Designing a minibinder against a Bacteroidota Arm DNA-binding domain-containing protein

The target was an Arm DNA-binding domain-containing protein from Bacteroidota, possibly just one domain of it.

Target sequence: MLEKSFGLLYYLKQTKNQKNENRYIYLRITVDGERREISTKRQWISDQWNAQLGRTTGISEEAKELHSYLDLVSVKVYRAKTKLLEDNKPVTAENIKDVLIGKDEKKFHHGSISTS

The starting design was an 89-residue minibinder: MKELENFLDAIDRVRKNLLAYIRFYRKLQRARREAARGRPTRAQRAYVQNLDELVYLKAEILADAIKFLREDYEEYVEELRRRGGGGGQ

Here is the predicted structure of the unmutated complex.
């Protein structure tokens, strides 16, 4: 049986030195083995990050606010998936990313022959 | 010596990333065995999928660490040559 692969993974962007430092949090969207990444534009200090959970280890108000923000990003991903399904378009990691960054809106509006 | 410190740090990073990869790979193997004992629940499938993606990411990180280790080794050896490590002592 082929496992359907739709997954979200929050991770800290790799740096060369891997010192305890603030790193940008990225989201990896995986659809059937196709992977695309988006910056959340948020940072967190690396020794307070749980890689398996894709969350901070903190209980501070800042950590709670970050978790709420990441949850909002996840909601936007699911909304993008739903939009693609409603528009009868392929649900791929690329198409989801395009919707999230606004590229899809321009692409689908017939505003031009633009592909840029 | 900065170049020596960078090289030793790179070795340590590869060691740490390798251990992390192995640890999560073993978790993934165990999760797959548990899910295979019967009809997997939705939660079991999600757990396996999450671990699978995490292991994939850890492999990428390990590969990068190995690449940086080679670069730091080369810089260390080059600095040794510049300081006369070829025979002056």
């Amino acid at each position: 049986m082929l496992e359907k692969s739709f997954g979200l993974l929050y991770y800290l962007k790799q740096t060369k030195n891997q010192k305890n430092e603030n790193r940008y949090i990225y989201l990896r969207i995986t659809v059937d083995g196709e992977r695309r990444e988006i910056s959340t534009k948020r940072q967190w200090i690396s020794d307070q990050w749980n890689a398996q959970l894709g969350r901070t280890t903190g209980i501070s108000e800042e950590a709670k606010e970050l978790h709420s923000y990441l949850d909002l990003v996840s909601v936007k991903v699911y909304r993008a998936k739903t939009k693609l399904l409603e528009d009868n378009k392929p649900v791929t990691a690329e198409n989801i990313k395009d919707v999230l960054i606004g590229k899809d809106e321009k692409k689908f509006h017939h505003g031009s022959i633009s592909t840029s | 010596m900065k170049e020596l410190e960078n090289f030793l740090d790179a070795i340590d990073r590869v060691r740490k990333n390798l251990l992390a990869y192995i640890r999560f790979y073993r978790k993934l193997q165990r999760a797959r065995r548990e899910a295979a004992r019967g009809r997997p629940t939705r939660a079991q499938r999600a757990y396996v999928q999450n671990l699978d993606e995490l292991v994939y990411l850890k492999a990428e990180i390990l590969a990068d660490a190995i690449k940086f280790l080679r670069e730091d080794y080369e810089e260390y050896v080059e600095e040794l040559r510049r300081r006369g490590g070829g025979g002056g002592q």

The target site comprised strands carrying Leu9, Tyr11, Arg28, Thr30 and Arg35, and loops including Gln14, Lys16, Ala51 and Gln52. The binder faced it with two helices. Every structure here, and every gain or loss in binding, was estimated by computation rather than measured. Each variant was built on the current lead, the best design up to that point, and compared with it.

1. Ile61Pro replaced a helix 2 residue that rested against target Gln14. It was predicted to weaken binding greatly, and no reliable binding arrangement emerged. Proline lacks a backbone amide hydrogen, so it probably disrupted the helix.

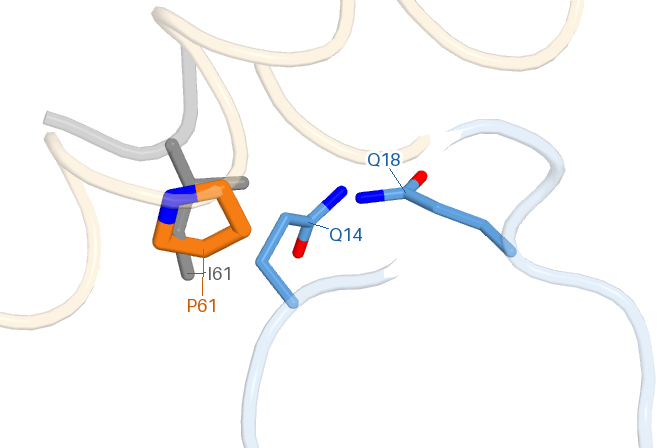
Ile61Pro overlaid on the lead's pose near target Gln14 and Gln18, with the old side chain gray, the new one orange and target residues blue. Each close-up shows one of several predicted models, with close polar atoms joined by dashes; the text counts only contacts that most of the models share.

2. Glu53Asp shortened a helix 2 residue that hydrogen-bonded to target Thr30 and formed a salt bridge with Arg35. Predicted affinity was higher, making this the current lead. Asp53 gave up the salt bridge, kept the hydrogen bond and packed against target Leu9, while binder Gln49 gained packing against target Phe6. The shorter acid may have fitted more comfortably against the strands.

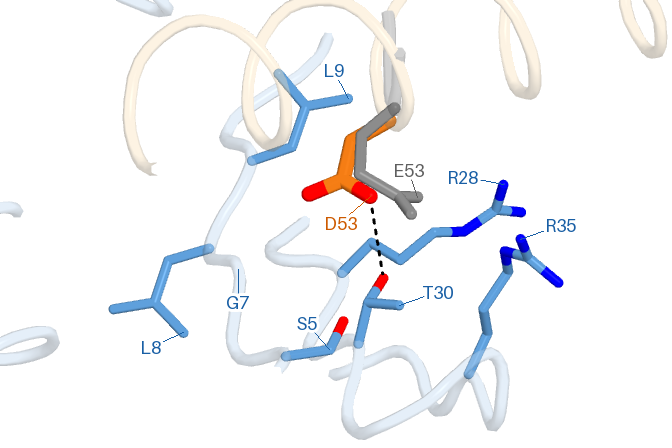
Glu53Asp beside target Leu9, Thr30 and Arg35.

3. Lys27Arg in helix 1 came with Leu57Tyr, Phe68Tyr and Asp72Glu in helix 2. Lys27 had hydrogen-bonded to target Gln52, Leu57 had covered target Leu9 and Tyr11, and the other two had contacted target Lys16. The set was predicted to be strongly deleterious. The binder could not be placed with confidence, and this variant alone could not single out a cause.

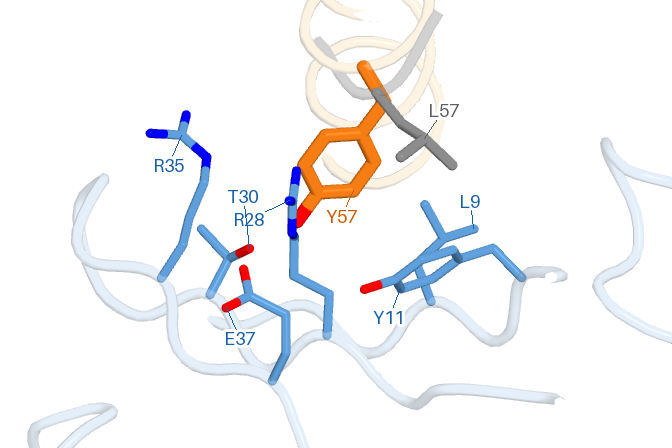
Leu57Tyr overlaid on the lead's pose, near target Leu9, Tyr11 and Arg28.

4. Gln49Asn and Glu60Asp shortened helix 2 residues that met target Phe6 and Arg28, respectively. Predicted affinity was much lower. Asp60 kept the salt bridge to Arg28, but Asn49 only grazed target Lys4, and binder Asn50 and Asp53 lost their hydrogen bonds. Reduced reach may have unsettled this stretch of helix.

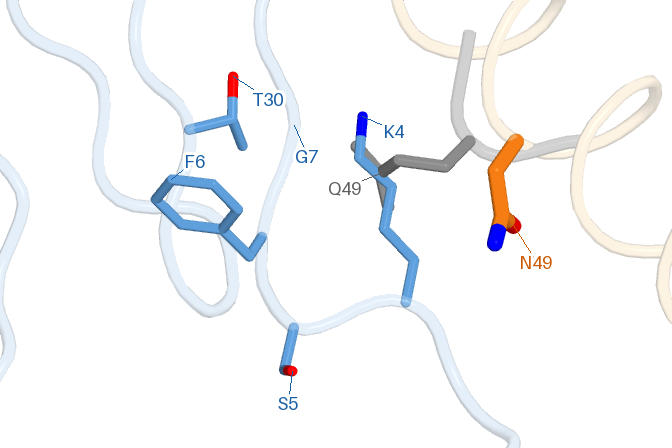
Gln49Asn near target Lys4, Ser5 and Phe6.

5. Arg13Ser changed a helix 1 residue that hydrogen-bonded to the target's Lys16 backbone and lay against its Asn17 and Gln18, while Gln49Glu changed the neighbor of target Phe6. Together they were predicted to weaken binding sharply. Ser13 retained only the Gln18 contact, Glu49 met target Ser5, and binder Asn50 and Asp53 again lost hydrogen bonds. A new backbone hydrogen bond to target Gln14 apparently could not compensate.

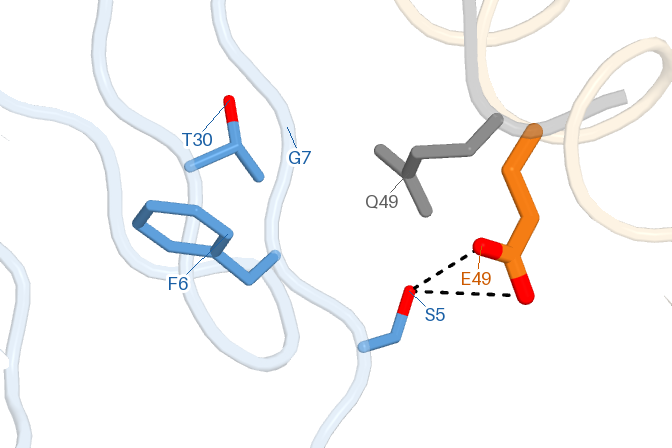
Gln49Glu near target Ser5, Phe6 and Gly7.

6. Lys58Trp and Ile61Phe put aromatic rings on helix 2, where Lys58 had brushed target Ala51 and Ile61 had touched target Gln14. The pair was predicted to be beneficial and was carried forward. Phe61 reached target Tyr11 as well as Gln14, whereas Trp58 made only light contact. Binder Asn17, Phe24 and Leu54 gained contacts, although Gln49, Asn50 and Asp53 lost some. Aromatic packing against Tyr11 was a plausible explanation, but neither mutation was tested alone.

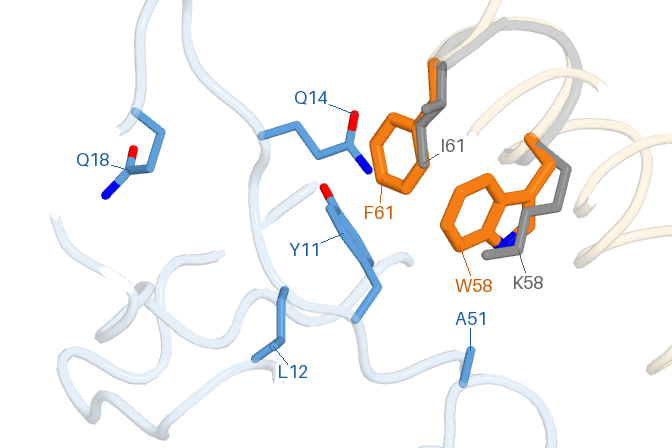
Ile61Phe and Lys58Trp with target Tyr11, Gln14 and Ala51.

7. Lys27Leu, Asn50Leu, Asp53Glu and Leu57Tyr came together. Lys27 had bonded to target Gln52, Asn50 and Asp53 had skimmed the surface around target Leu9, and Leu57 had packed against Leu9 and Tyr11. Predicted affinity was far lower, with no dependable pose. Leu57Tyr, shared with variant 3, was one suspect.

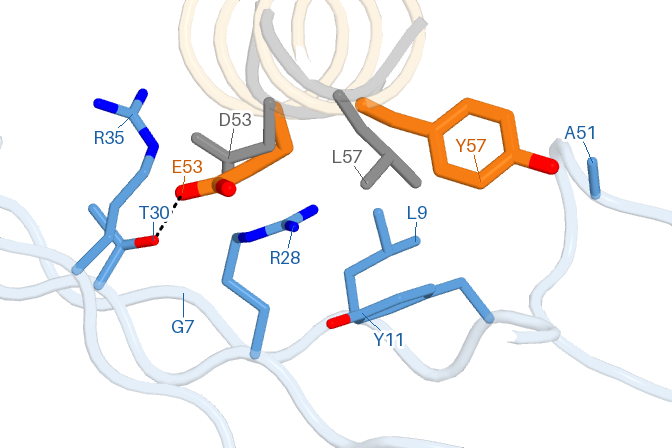
Leu57Tyr and Asp53Glu with target Leu9, Tyr11 and Thr30.

8. Asp53Thr removed the charge from a residue in light contact with target Gly7, Leu9 and Thr30. It was predicted to weaken binding. Thr53 packed against Leu9, but the binder shifted, its Leu57 lost that same partner, and its Asn17 and Phe24 also lost contacts. A short acid seemed to suit this spot better than a longer acid or branched threonine.

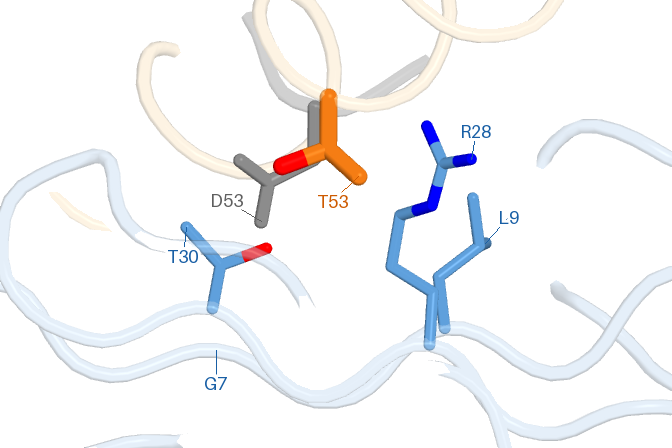
Asp53Thr beside target Gly7, Leu9 and Thr30.

9. Leu51Ile, Leu54Ile, Tyr56Glu and Leu57Gln altered the middle of helix 2. Between them the leucines had touched target Leu9, Tyr11 and Gln52, while Tyr56 had leaned on target Arg35. The combination was predicted to be highly deleterious, and its placement was uncertain. Loss of nonpolar packing over the strands was a likely contributor.

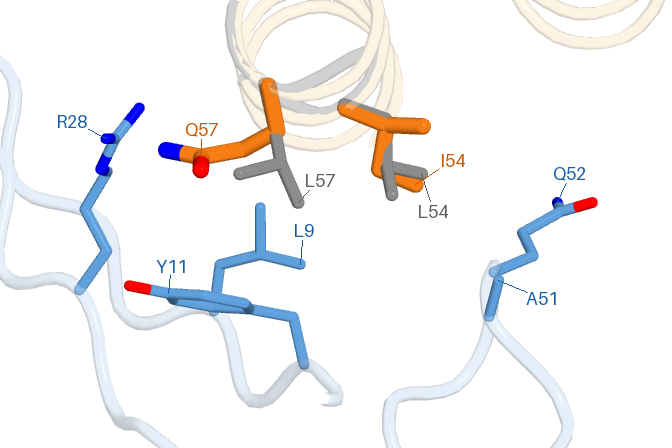
Leu54Ile and Leu57Gln overlaid on the lead's pose, near target Leu9, Tyr11 and Gln52.

10. Leu57Tyr alone replaced the leucine lying against target Leu9 and Tyr11. Predicted affinity was much lower, and no convincing complex formed. The larger, hydroxyl-bearing ring probably did not fit, which could also have been enough to explain variants 3 and 7.

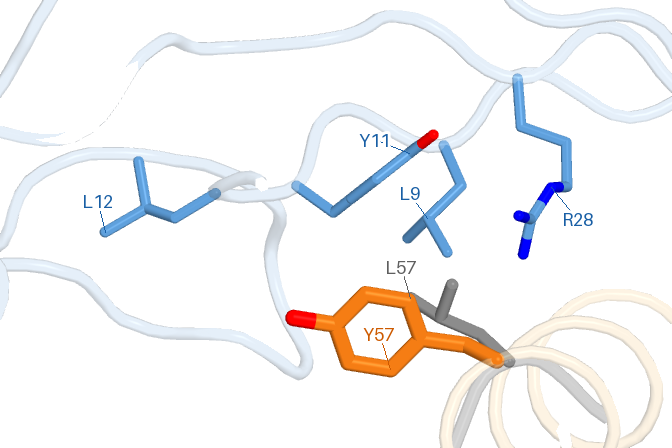
Leu57Tyr with target Leu9, Tyr11 and Arg28.

11. Ala10Ser and Arg13Lys in helix 1 accompanied Phe68Asp and Asp72Asn in helix 2. Ala10 had lacked a steady partner, Arg13 by now only brushed target Asn17 and Gln18, and the other two had contacted target Lys16. The set was predicted to strengthen binding and became the current lead. Lys13 packed against target Gln14 and hydrogen-bonded to the Thr15 backbone, Asp68 lay against target Lys16, and Asn72 bonded to target Asn17. Ser10 made no lasting contact. A better polar match to this loop may have helped, though no single mutation could be credited.

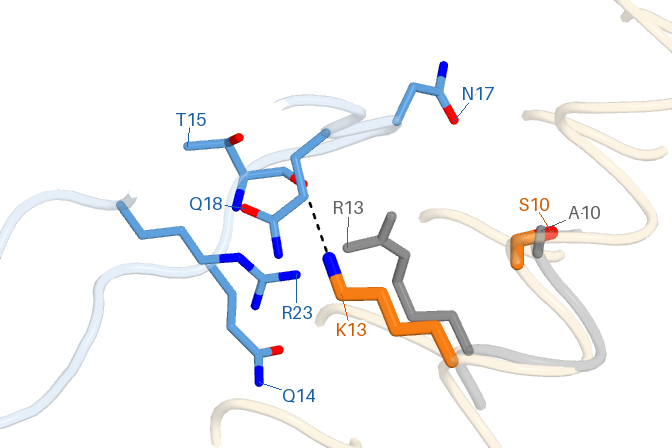
Arg13Lys and Ala10Ser near target Gln14, Thr15 and Asn17.

12. Lys13Glu, Asn50Gln, Asp53Glu and Trp58Tyr changed the partner of target Gln14 and Thr15, two residues grazing target Leu9, and a ring now packed against target Ala51. Binding was predicted to be far weaker. The binder moved to another surface, around target Glu65, Tyr69 and Lys76, leaving Glu13 without a steady partner. Charge reversal beside the lysine-bearing loop may have disfavored the original site.

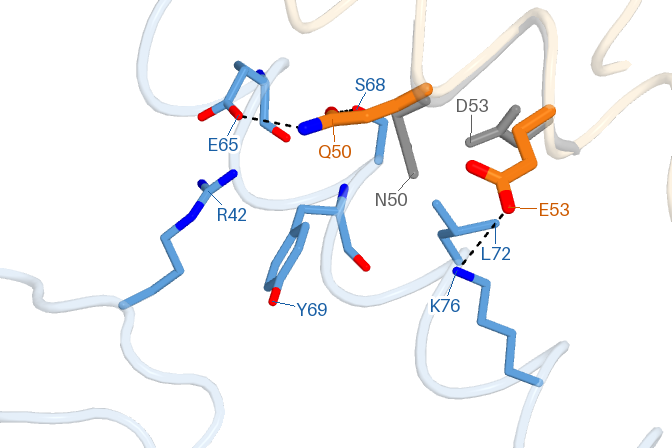
Asn50Gln and Asp53Glu, with the lead overlaid on the variant's pose, near target Glu65, Tyr69 and Lys76.

13. Lys13Leu, Leu51Met, Phe61Trp and Glu75Asp were combined. On the target, Lys13 had held Gln14 and Thr15, Leu51 had grazed Gln52, Phe61 had covered Tyr11 and Gln14, and Glu75 had paired with Lys16. Predicted affinity was lower. Trp61 kept the ring's partners, and Leu13 and Met51 packed against target Gln18 and Gln52. However, the Thr15 hydrogen bond disappeared, as did the salt bridges from binder Glu71 and Glu75 to Lys16, and these losses probably outweighed the gains.

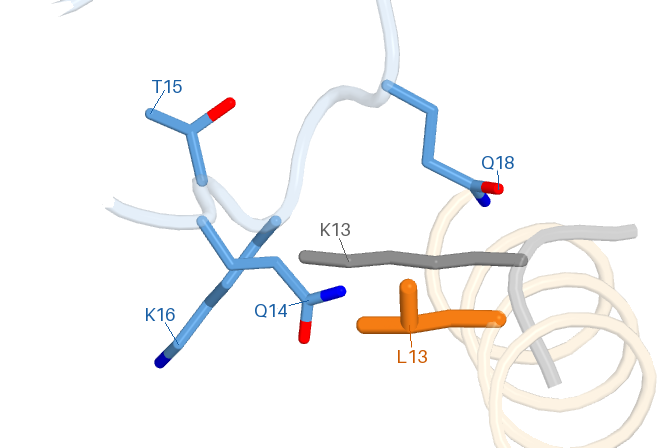
Lys13Leu near target Gln14, Thr15 and Gln18.

14. Lys13Arg, Asn50Arg, Trp58Pro and Phe61Ile replaced residues whose target partners included Thr15, Gln52 (lightly), Ala51 and Tyr11, respectively. They were predicted to be severely deleterious, and no trustworthy pose was found. As in variant 1, a proline within helix 2 was a likely cause, although here it was not isolated.

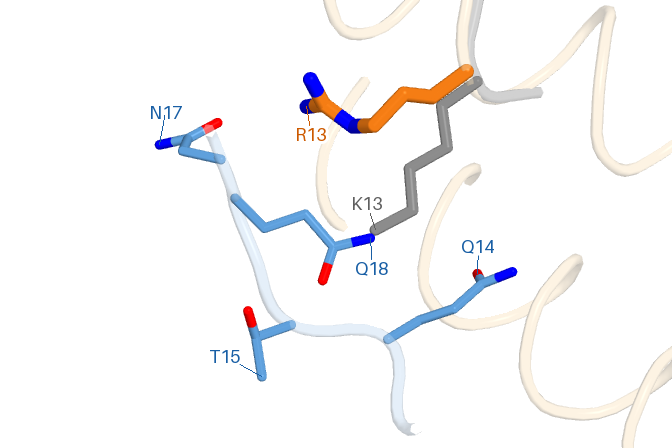
Lys13Arg overlaid on the lead's pose, near target Gln14 and Thr15.

15. Phe61Glu put an acid in place of the ring against target Tyr11 and Gln14. This was predicted to weaken binding greatly. The binder adopted a different pose, with Glu61 forming a salt bridge to target Arg79. The original site seemed to need nonpolar packing at this position.

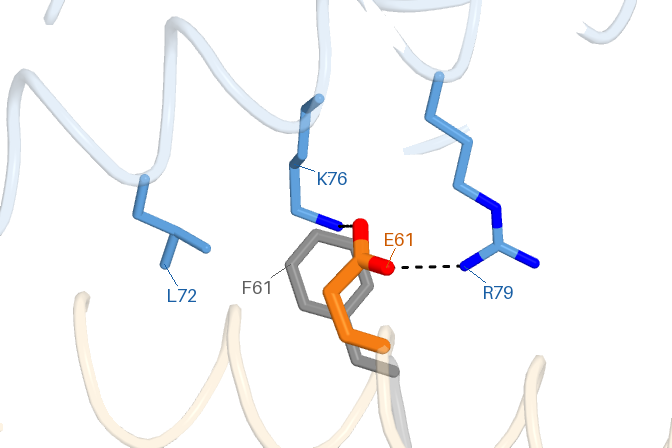
Phe61Glu, with the lead overlaid on the variant's pose, near target Leu72, Lys76 and Arg79.

16. Leu54Tyr changed the residue against target Leu9 and Gln52, and Phe61Gln the one against target Tyr11 and Gln14. Predicted affinity was far lower. Tyr54 added hydrogen bonds to the target's Ala51 and Gln52 backbone, and Gln61 bonded to Gln14, but no longer reached Tyr11. Binder Phe24 also left Ala51, and Tyr56 lost its hydrogen bond to target Arg35. The new bonds apparently did not make up for the lost packing.

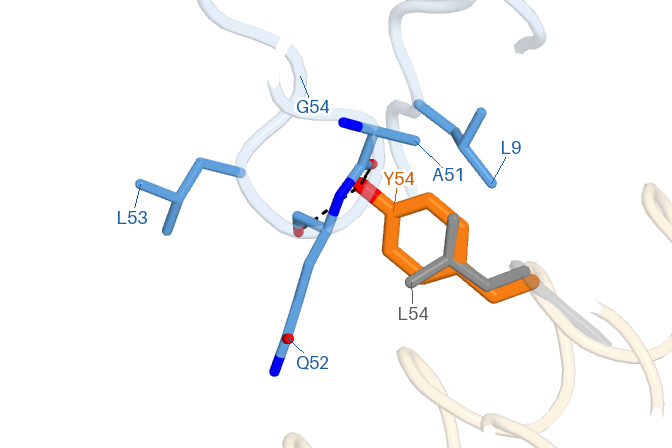
Leu54Tyr with target Leu9, Ala51 and Gln52.

The best design overall was variant 11, whose predicted affinity was much higher than the starting design's and whose interface was modelled with confidence. It carried Ala10Ser, Arg13Lys, Glu53Asp, Lys58Trp, Ile61Phe, Phe68Asp and Asp72Asn.

Final sequence: MKELENFLDSIDKVRKNLLAYIRFYRKLQRARREAARGRPTRAQRAYVQNLDDLVYLWAEFLADAIKDLRENYEEYVEELRRRGGGGGQ

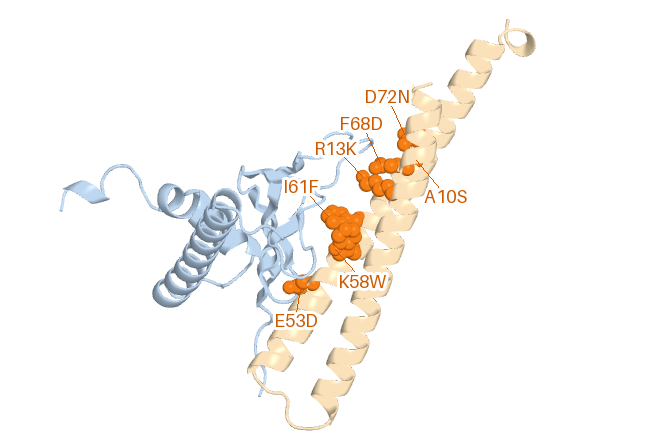
The final complex, with the target pale blue, the binder pale orange and side chains differing from the start as orange spheres.

The predictions favored a nonpolar center on helix 2, with binder Leu54, Leu57 and Phe61 covering target Leu9 and Tyr11, and binder Phe24 and Trp58 resting against target Ala51. Single mutations gave the clearest support for leucine at 57, a nonpolar side chain at 61 and the short acid aspartate at 53.

Around that center, the favored design offered polar partners: Lys13 for the target's Thr15 backbone, Lys27 for its Gln52, Tyr56 for its Arg35, Glu60 for its Arg28, Asn72 for its Asn17, and acids at 68, 71 and 75 for its Lys16. Evidence for these came only from modelled contacts and combined mutations. The predictions argued against proline within helix 2, tyrosine at 57, glutamate at 61, and trading central packing for extra hydrogen bonds.